A phenylalanine on one of the target's helices marks this site, with two helices of the binder closing around its ring. The target is a monooxygenase sequence from Rhodobacterales, and the binder is a 94-residue, three-helix miniprotein. Every structure and change in binding described here is a computer prediction, with nothing measured at the bench.

Target sequence: MILALVQIPLSGPKRDHDAVAAQSLVSARFFRAVPGLRRKYYLNSEQGGGGVYEFATREDALAWFDGGWADWMQGRFGARPVLTLFDVPVVLDNVAAEVRVDGATVTPDWPEPPDEALARARPGWPLPTADQ

Starting binder: LEEALRRALARADEVVREIVEEARRVKRELERKGYPDIEEGIALDLDIAVNAAAYLIVAGALEGGDFSEEEKEEVRRRVHERVKELLEELERQE

Structure prediction before any mutation:
Amino acid sequence: MILALVQIPLSGPKRDHDAVAAQSLVSARFFRAVPGLRRKYYLNSEQGGGGVYEFATREDALAWFDGGWADWMQGRFGARPVLTLFDVPVVLDNVAAEVRVDGATVTPDWPEPPDEALARARPGWPLPTADQ
Amino acid sequence: LEEALRRALARADEVVREIVEEARRVKRELERKGYPDIEEGIALDLDIAVNAAAYLIVAGALEGGDFSEEEKEEVRRRVHERVKELLEELERQE
């Protein structure tokens, strides 16, 4: 799995949250069809915009990003987006309550955290919550 | 190659016009709601959408064919150039 971080500097003030949401939907429907794209987060910050892309494979990520994307953004905005690709050897997923190593779910042999940590754990890997 | 490229360029024309129309509708809605300083954000998200559409159009045009790496790059380059030209033209009309 590849995680791609894209940061796009913008000169204006931080964009409004609802405005970014409405604007982002213009592109989102096309990303539904991008091969190997599992998830995209549209980002908003005081430094600008960006995206986090979860790709199934490095090949799929490179097929998306090597197609002239950075040169396009430079030509249109006068600032080159910053792209960083990360290999993702481990995913801790507290929503699914699993750990994946190289994409495979594992059951780690973990000691229990101390009682102080257990009292503060909220989602994910607390001790199993008995639903009765 | 020539037929795949022609179809890809025609598809690019259709899709870019649709994206621009949608972006203009979103812009009007945000302006009506009183959001200030939305121009840079609209332009950014428009470019993201157009780039994604261009990628998909190129992928579709190259699918199932025996194209050399040079031919693939030519299709990619031509589609991106056309999309950029059309987007800039439509922006001037606003």

That phenylalanine is target F30. Binder helix 2 runs along the site from target L10 and F77 past F30 and F31 to W64, flanked by helices 1 and 3. Mutations always name binder residues, and each mutant is built on and compared with the working design, the best so far.

V26→I + D47→S + Y55→F leaves the binder no more or less sticky in the prediction. On helix 1, I26 keeps target A22 but loses Q23. On helix 2, S47 trades a salt bridge with target R76 for contact with M73, and F55 keeps the tyrosine's partners, suggesting that the hydroxyl is dispensable.

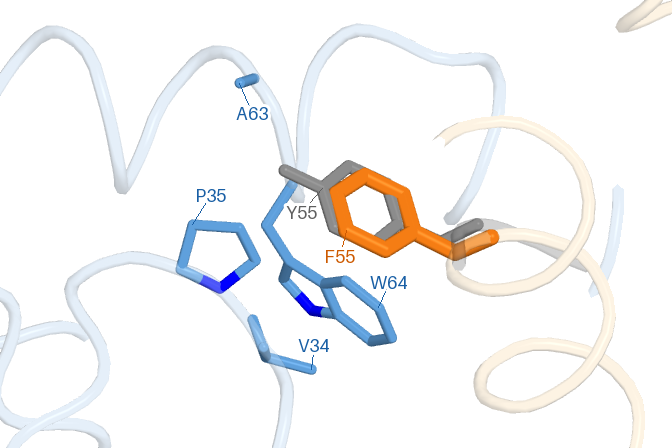
Y55→F beside target V34, P35, A63 and W64, with the old side chain gray, the new one orange and target residues blue. Only one of the repeated predictions is pictured each time, with dashes for its possible hydrogen bonds; the description keeps to bonds found in a majority of the models.

With Y35→F + A49→T + N51→D, the modelled interaction is weakened. F35, in the loop after helix 1, adds target D18 to its D16 contact. On helix 2, T49 loses target V26, while D51 settles against W72, which the asparagine only grazed. A branched threonine may fit poorly in the alanine's place, but no mutation is isolated here.

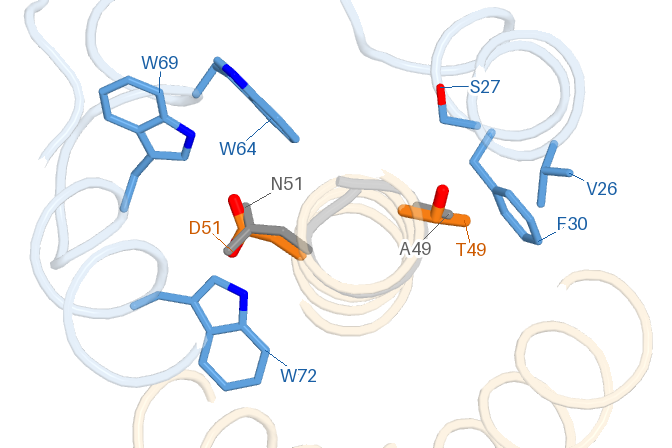
A49→T + N51→D with target V26, S27, F30, W64, W69 and W72.

For E91→Q, on helix 3, the computed verdict is neutral. The salt bridge with target R76 becomes a hydrogen bond, so the charge itself appears unnecessary.

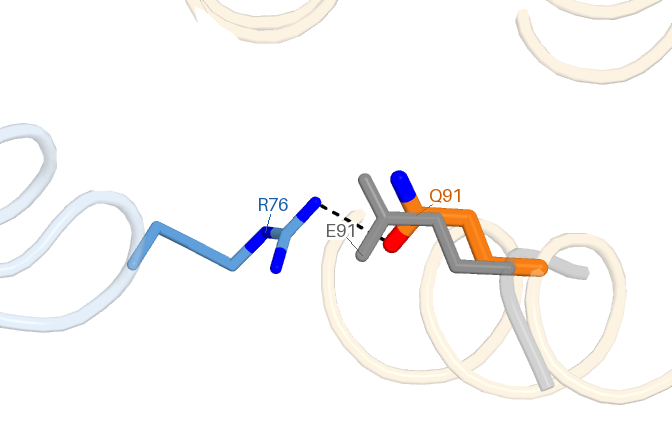
E91→Q beside target R76.

Given A52→M + E88→Y, the mutant is expected to fall short of the working design. On helix 2, M52 adds target F30 and V34 to the alanine's F31 and W64, and on helix 3, Y88 reaches target R76. However, binder L44 loses target F77 and binder V83 loses W72, as though the added bulk shifts the helices.

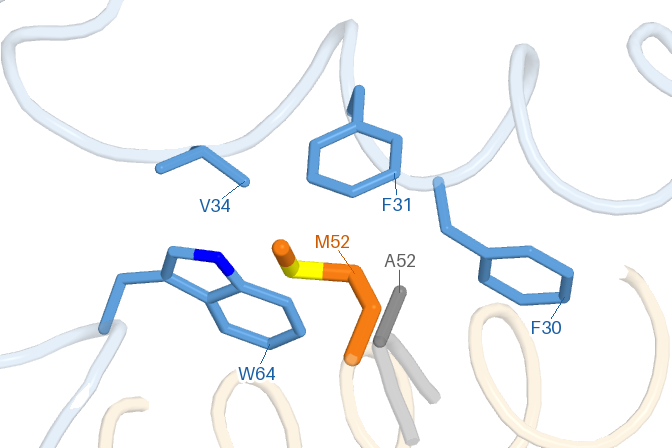
A52→M among target F30, F31, V34 and W64.

In a word, the prediction for L30→F + G41→E is worse. The new ring on helix 1 gains target D18 and A22 but loses Q23, and E41, early in helix 2, hydrogen-bonds to the backbone of target D16. Neighboring E40 loses target L10 and its bond to the S11 backbone, which may outweigh those gains.

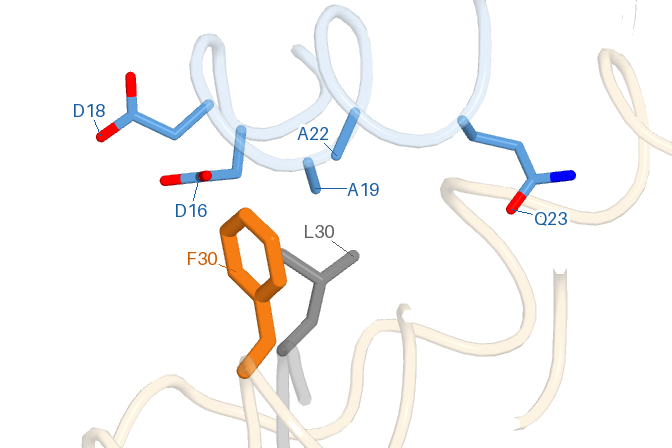
L30→F with target D16, D18, A19, A22 and Q23.

D37→E + E40→D + H80→Y leaves predicted stickiness about where it was. Loop residue E37 finds no steady partner, and the shorter D40 gives up the hydrogen bonds to target S11 and G12. On helix 3, Y80 gains target W72. Either the changes offset each other or those bonds matter less than they seem to.

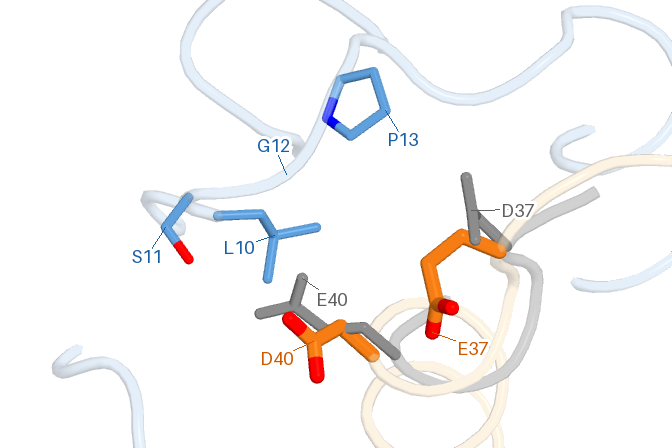
E40→D + D37→E near target L10, S11, G12 and P13.

With I19→F, the predicted interaction is greatly weakened. The isoleucine on helix 1 rests against target F30, whereas the mutant cannot be placed on the target with confidence. The larger, rigid ring probably lacks room there.

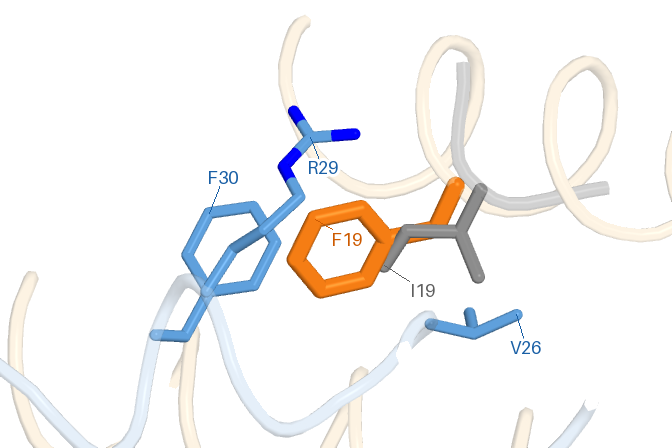
I19→F near target V26, R29 and F30.

For D37→Y + N51→R + A53→L, the computed verdict is strongly destabilizing. No reliable bound arrangement emerges. Originally, D37 only brushes target P13, N51 skims W64, W69 and W72, and A53 on helix 2 sits against F30. Crowding at F30 or a charge among the tryptophans could be responsible.

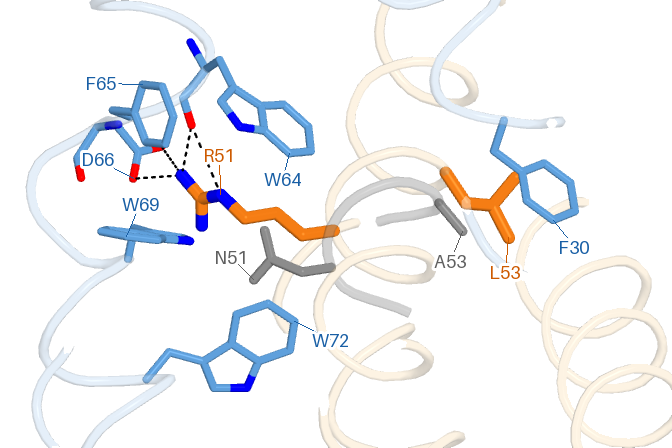
N51→R + A53→L with target F30, W64, F65, D66, W69 and W72.

Given N51→D alone, the mutant is expected to match the working design. D51 again meets target W72, and binder D47 gains a backbone hydrogen bond to it. The earlier decline with this mutation therefore seems to require Y35→F, A49→T or both.

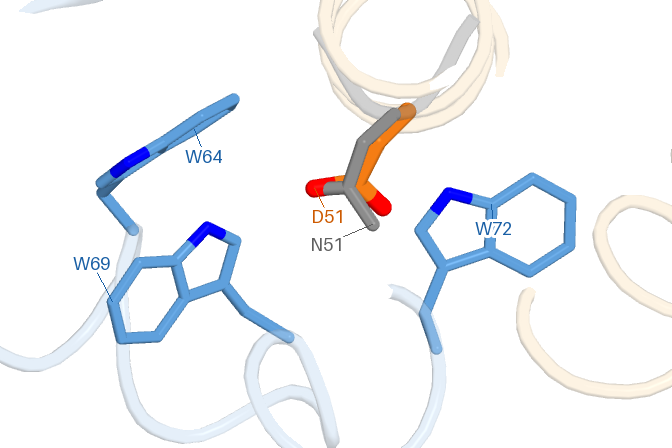
N51→D beside target W64, W69 and W72.

The one-word prediction for D47→S + N51→F is better. S47 gives up target R76 and F77 for M73 and a backbone hydrogen bond to W72. F51 nestles against target W64, G68, W69 and W72, a largely aromatic patch that suits a nonpolar ring. That is a plausible source of the gain, although F51 is not tested alone. Both mutations enter the working design.

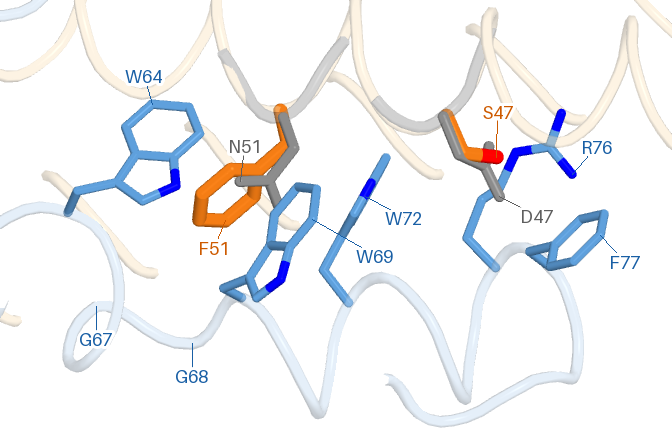
D47→S + N51→F with target W64, G67, G68, W69, W72, R76 and F77.

A23→F + I48→R makes the binder less sticky in the model. F23, on helix 1, turns a glancing touch on target V26 into packing. On helix 2, R48 keeps target F31 and swaps M73 for Y42, but brings its positive charge near K40. Repulsion and the burial of a charge may both cost something.

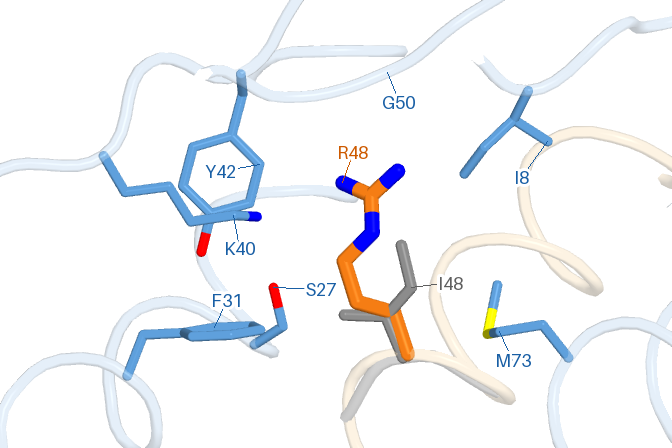
I48→R among target I8, S27, F31, K40, Y42, G50 and M73.

With L46→E + A52→L, the modelled interaction is much weakened. E46, on helix 2, forms a salt bridge with target R76, which the leucine hardly reached. L52 adds target F30, but binder A53 loses that same ring. As with methionine, a long side chain at 52 may wedge the surfaces apart, though losing L46 could also hurt.

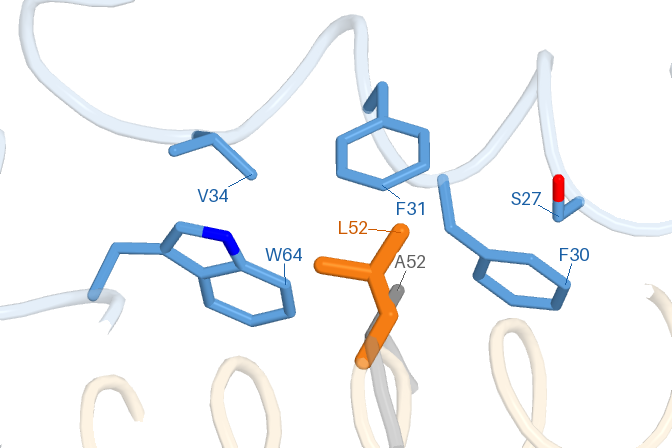
A52→L among target S27, F30, F31, V34 and W64.

For A4→V + Y35→K + A52→P, the computed verdict is neutral. V4, on helix 1, stays away from the target. K35 drops target D16 and forms a salt bridge with D18, while binder D37 pairs with R15. P52 touches the same target residues as leucine did, so its compactness may be why it is tolerated.

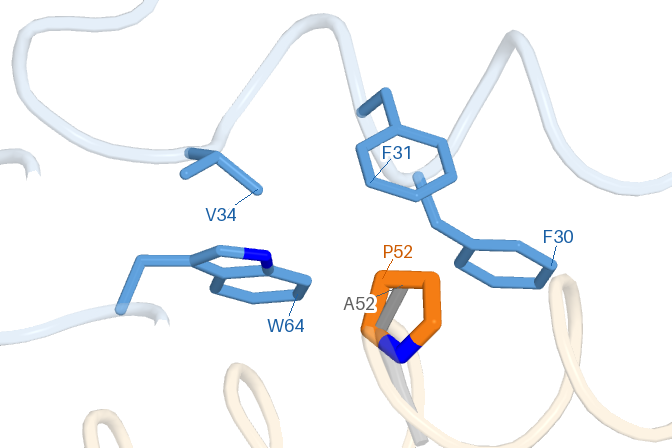
A52→P among target F30, F31, V34 and W64.

Given A43→L, the mutant is expected to surpass the working design. Both side chains on helix 2 touch target F77, so no new partner explains the gain, but leucine presumably covers more of the ring. L43 is carried forward.

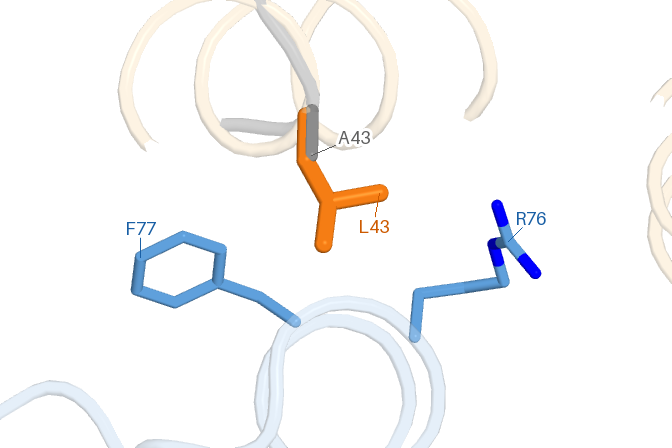
A43→L beside target R76 and F77.

The prediction for K84→L comes down to one word, neutral. Either side chain on helix 3 lies against target W72, suggesting that the lysine's hydrocarbon stem already does what leucine can.

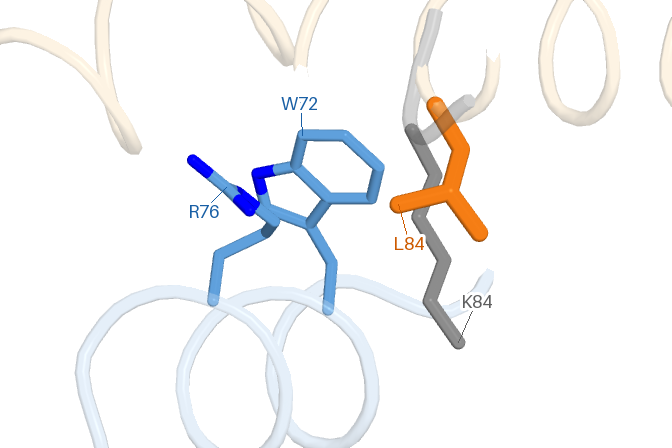
K84→L near target W72 and R76.

S47→I + L87→W lowers the binder's predicted stickiness. I47 keeps the serine's contacts and adds packing against target W72, R76 and F77. On helix 3, W87 meets target W72 and R76, just as leucine does. The contacts do not explain the decline, although two enlarged residues may crowd one patch.

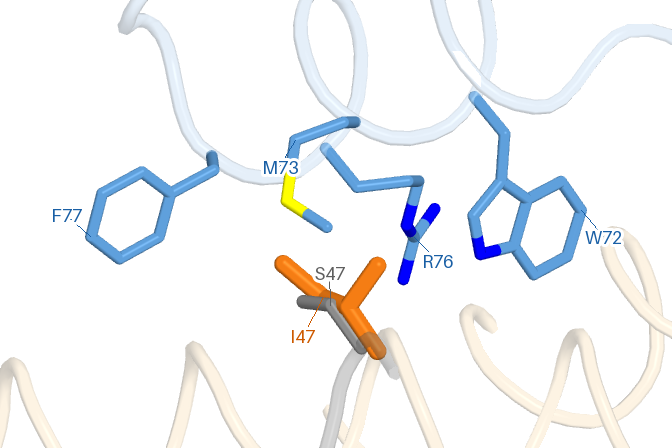
S47→I with target W72, M73, R76 and F77.

With V26→I + Y55→K + E63→K, the predicted interaction is weakened. I26 loses target V26, and loop position 63 has no steady partner either way. K55 gains a salt bridge to target D66 and hydrogen bonds to the A63 and W64 backbone, but stops packing on A63. These polar links may be a poor exchange for an aromatic ring.

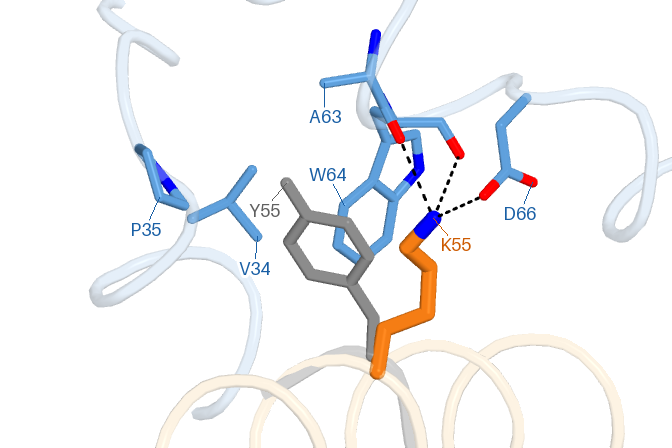
Y55→K with target V34, P35, A63, W64 and D66.

For Y35→K + Y55→F + H80→L, the computed verdict is stabilizing. K35 replaces a hydrogen bond to target D18 with a salt bridge, and binder D37 again pairs with R15. F55 adds target V34 to A63 and W64, while L80, like the histidine, only skims G67 and W72. K35 and F55 each appeared in a neutral mutant earlier, so the credit cannot be assigned. All three join the working design.

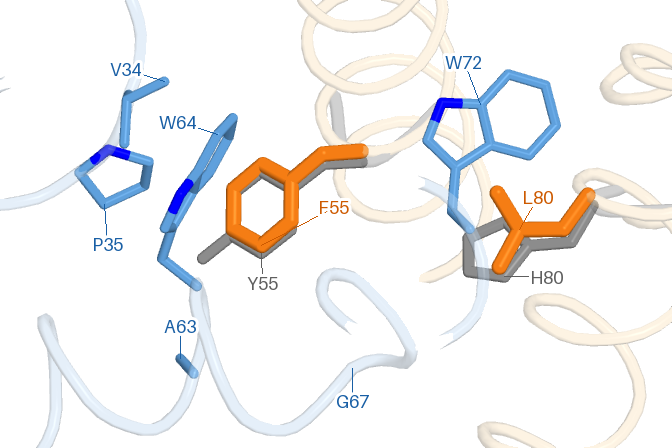
Y55→F + H80→L with target V34, P35, A63, W64, G67 and W72.

Given A23→D + L43→S, the mutant is expected to trail the working design. D23 remains at the fringe of target Q23 and V26. S43 all but leaves target F77, and the bridge from binder D37 to R15 disappears. This fits a preference for nonpolar bulk at 43, although D23 may contribute.

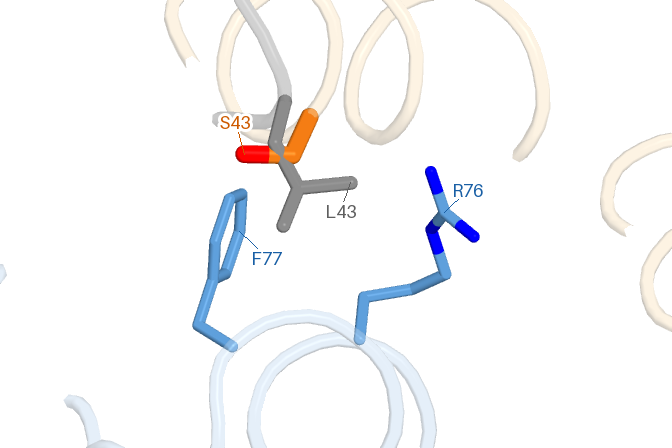
L43→S beside target R76 and F77.

The best design carries Y35→K + A43→L + D47→S + N51→F + Y55→F + H80→L. It is predicted to bind far better than the starting binder, with a confidently modelled interface.

Final sequence: LEEALRRALARADEVVREIVEEARRVKRELERKGKPDIEEGILLDLSIAVFAAAFLIVAGALEGGDFSEEEKEEVRRRVLERVKELLEELERQE

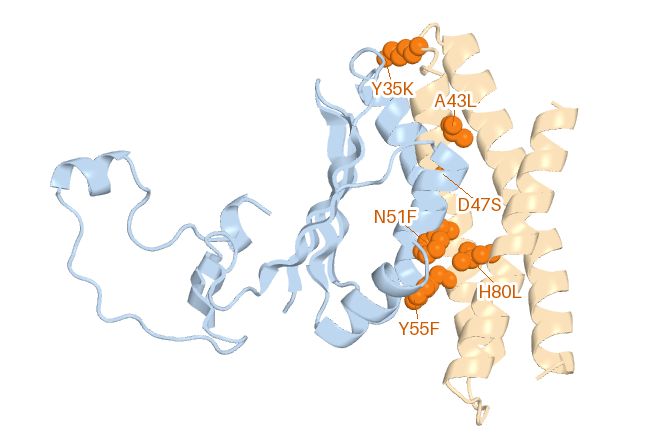
The final complex, with the target pale blue, the binder pale orange and side chains that differ from the start as orange spheres.

The predictions favor a binder whose helix 2 presents fitted nonpolar side chains to this target's aromatic residues. That means leucine at 43 against target F77, alongside L44, and isoleucine at 48 against F31 and M73. They also favor phenylalanine at 51 among target W64, W69 and W72, paired with a small serine at 47, and an aromatic ring at 55. Around target F30 and F31, they favor keeping I19 and compact residues at 49, 52 and 53.

Charges appear best placed at the rim, where binder K35 meets target D18, and binder D37 and D45 meet R15. Salt bridges to target R76 seem optional. The predictions argue against a ring at 19 and, less firmly because other mutations came along, against long side chains at 52 or 53, positive charges at 48, 51 or 55, and a small polar residue at 43. Extra contacts alone are a poor guide, since several mutants gain them and are still predicted to bind less well.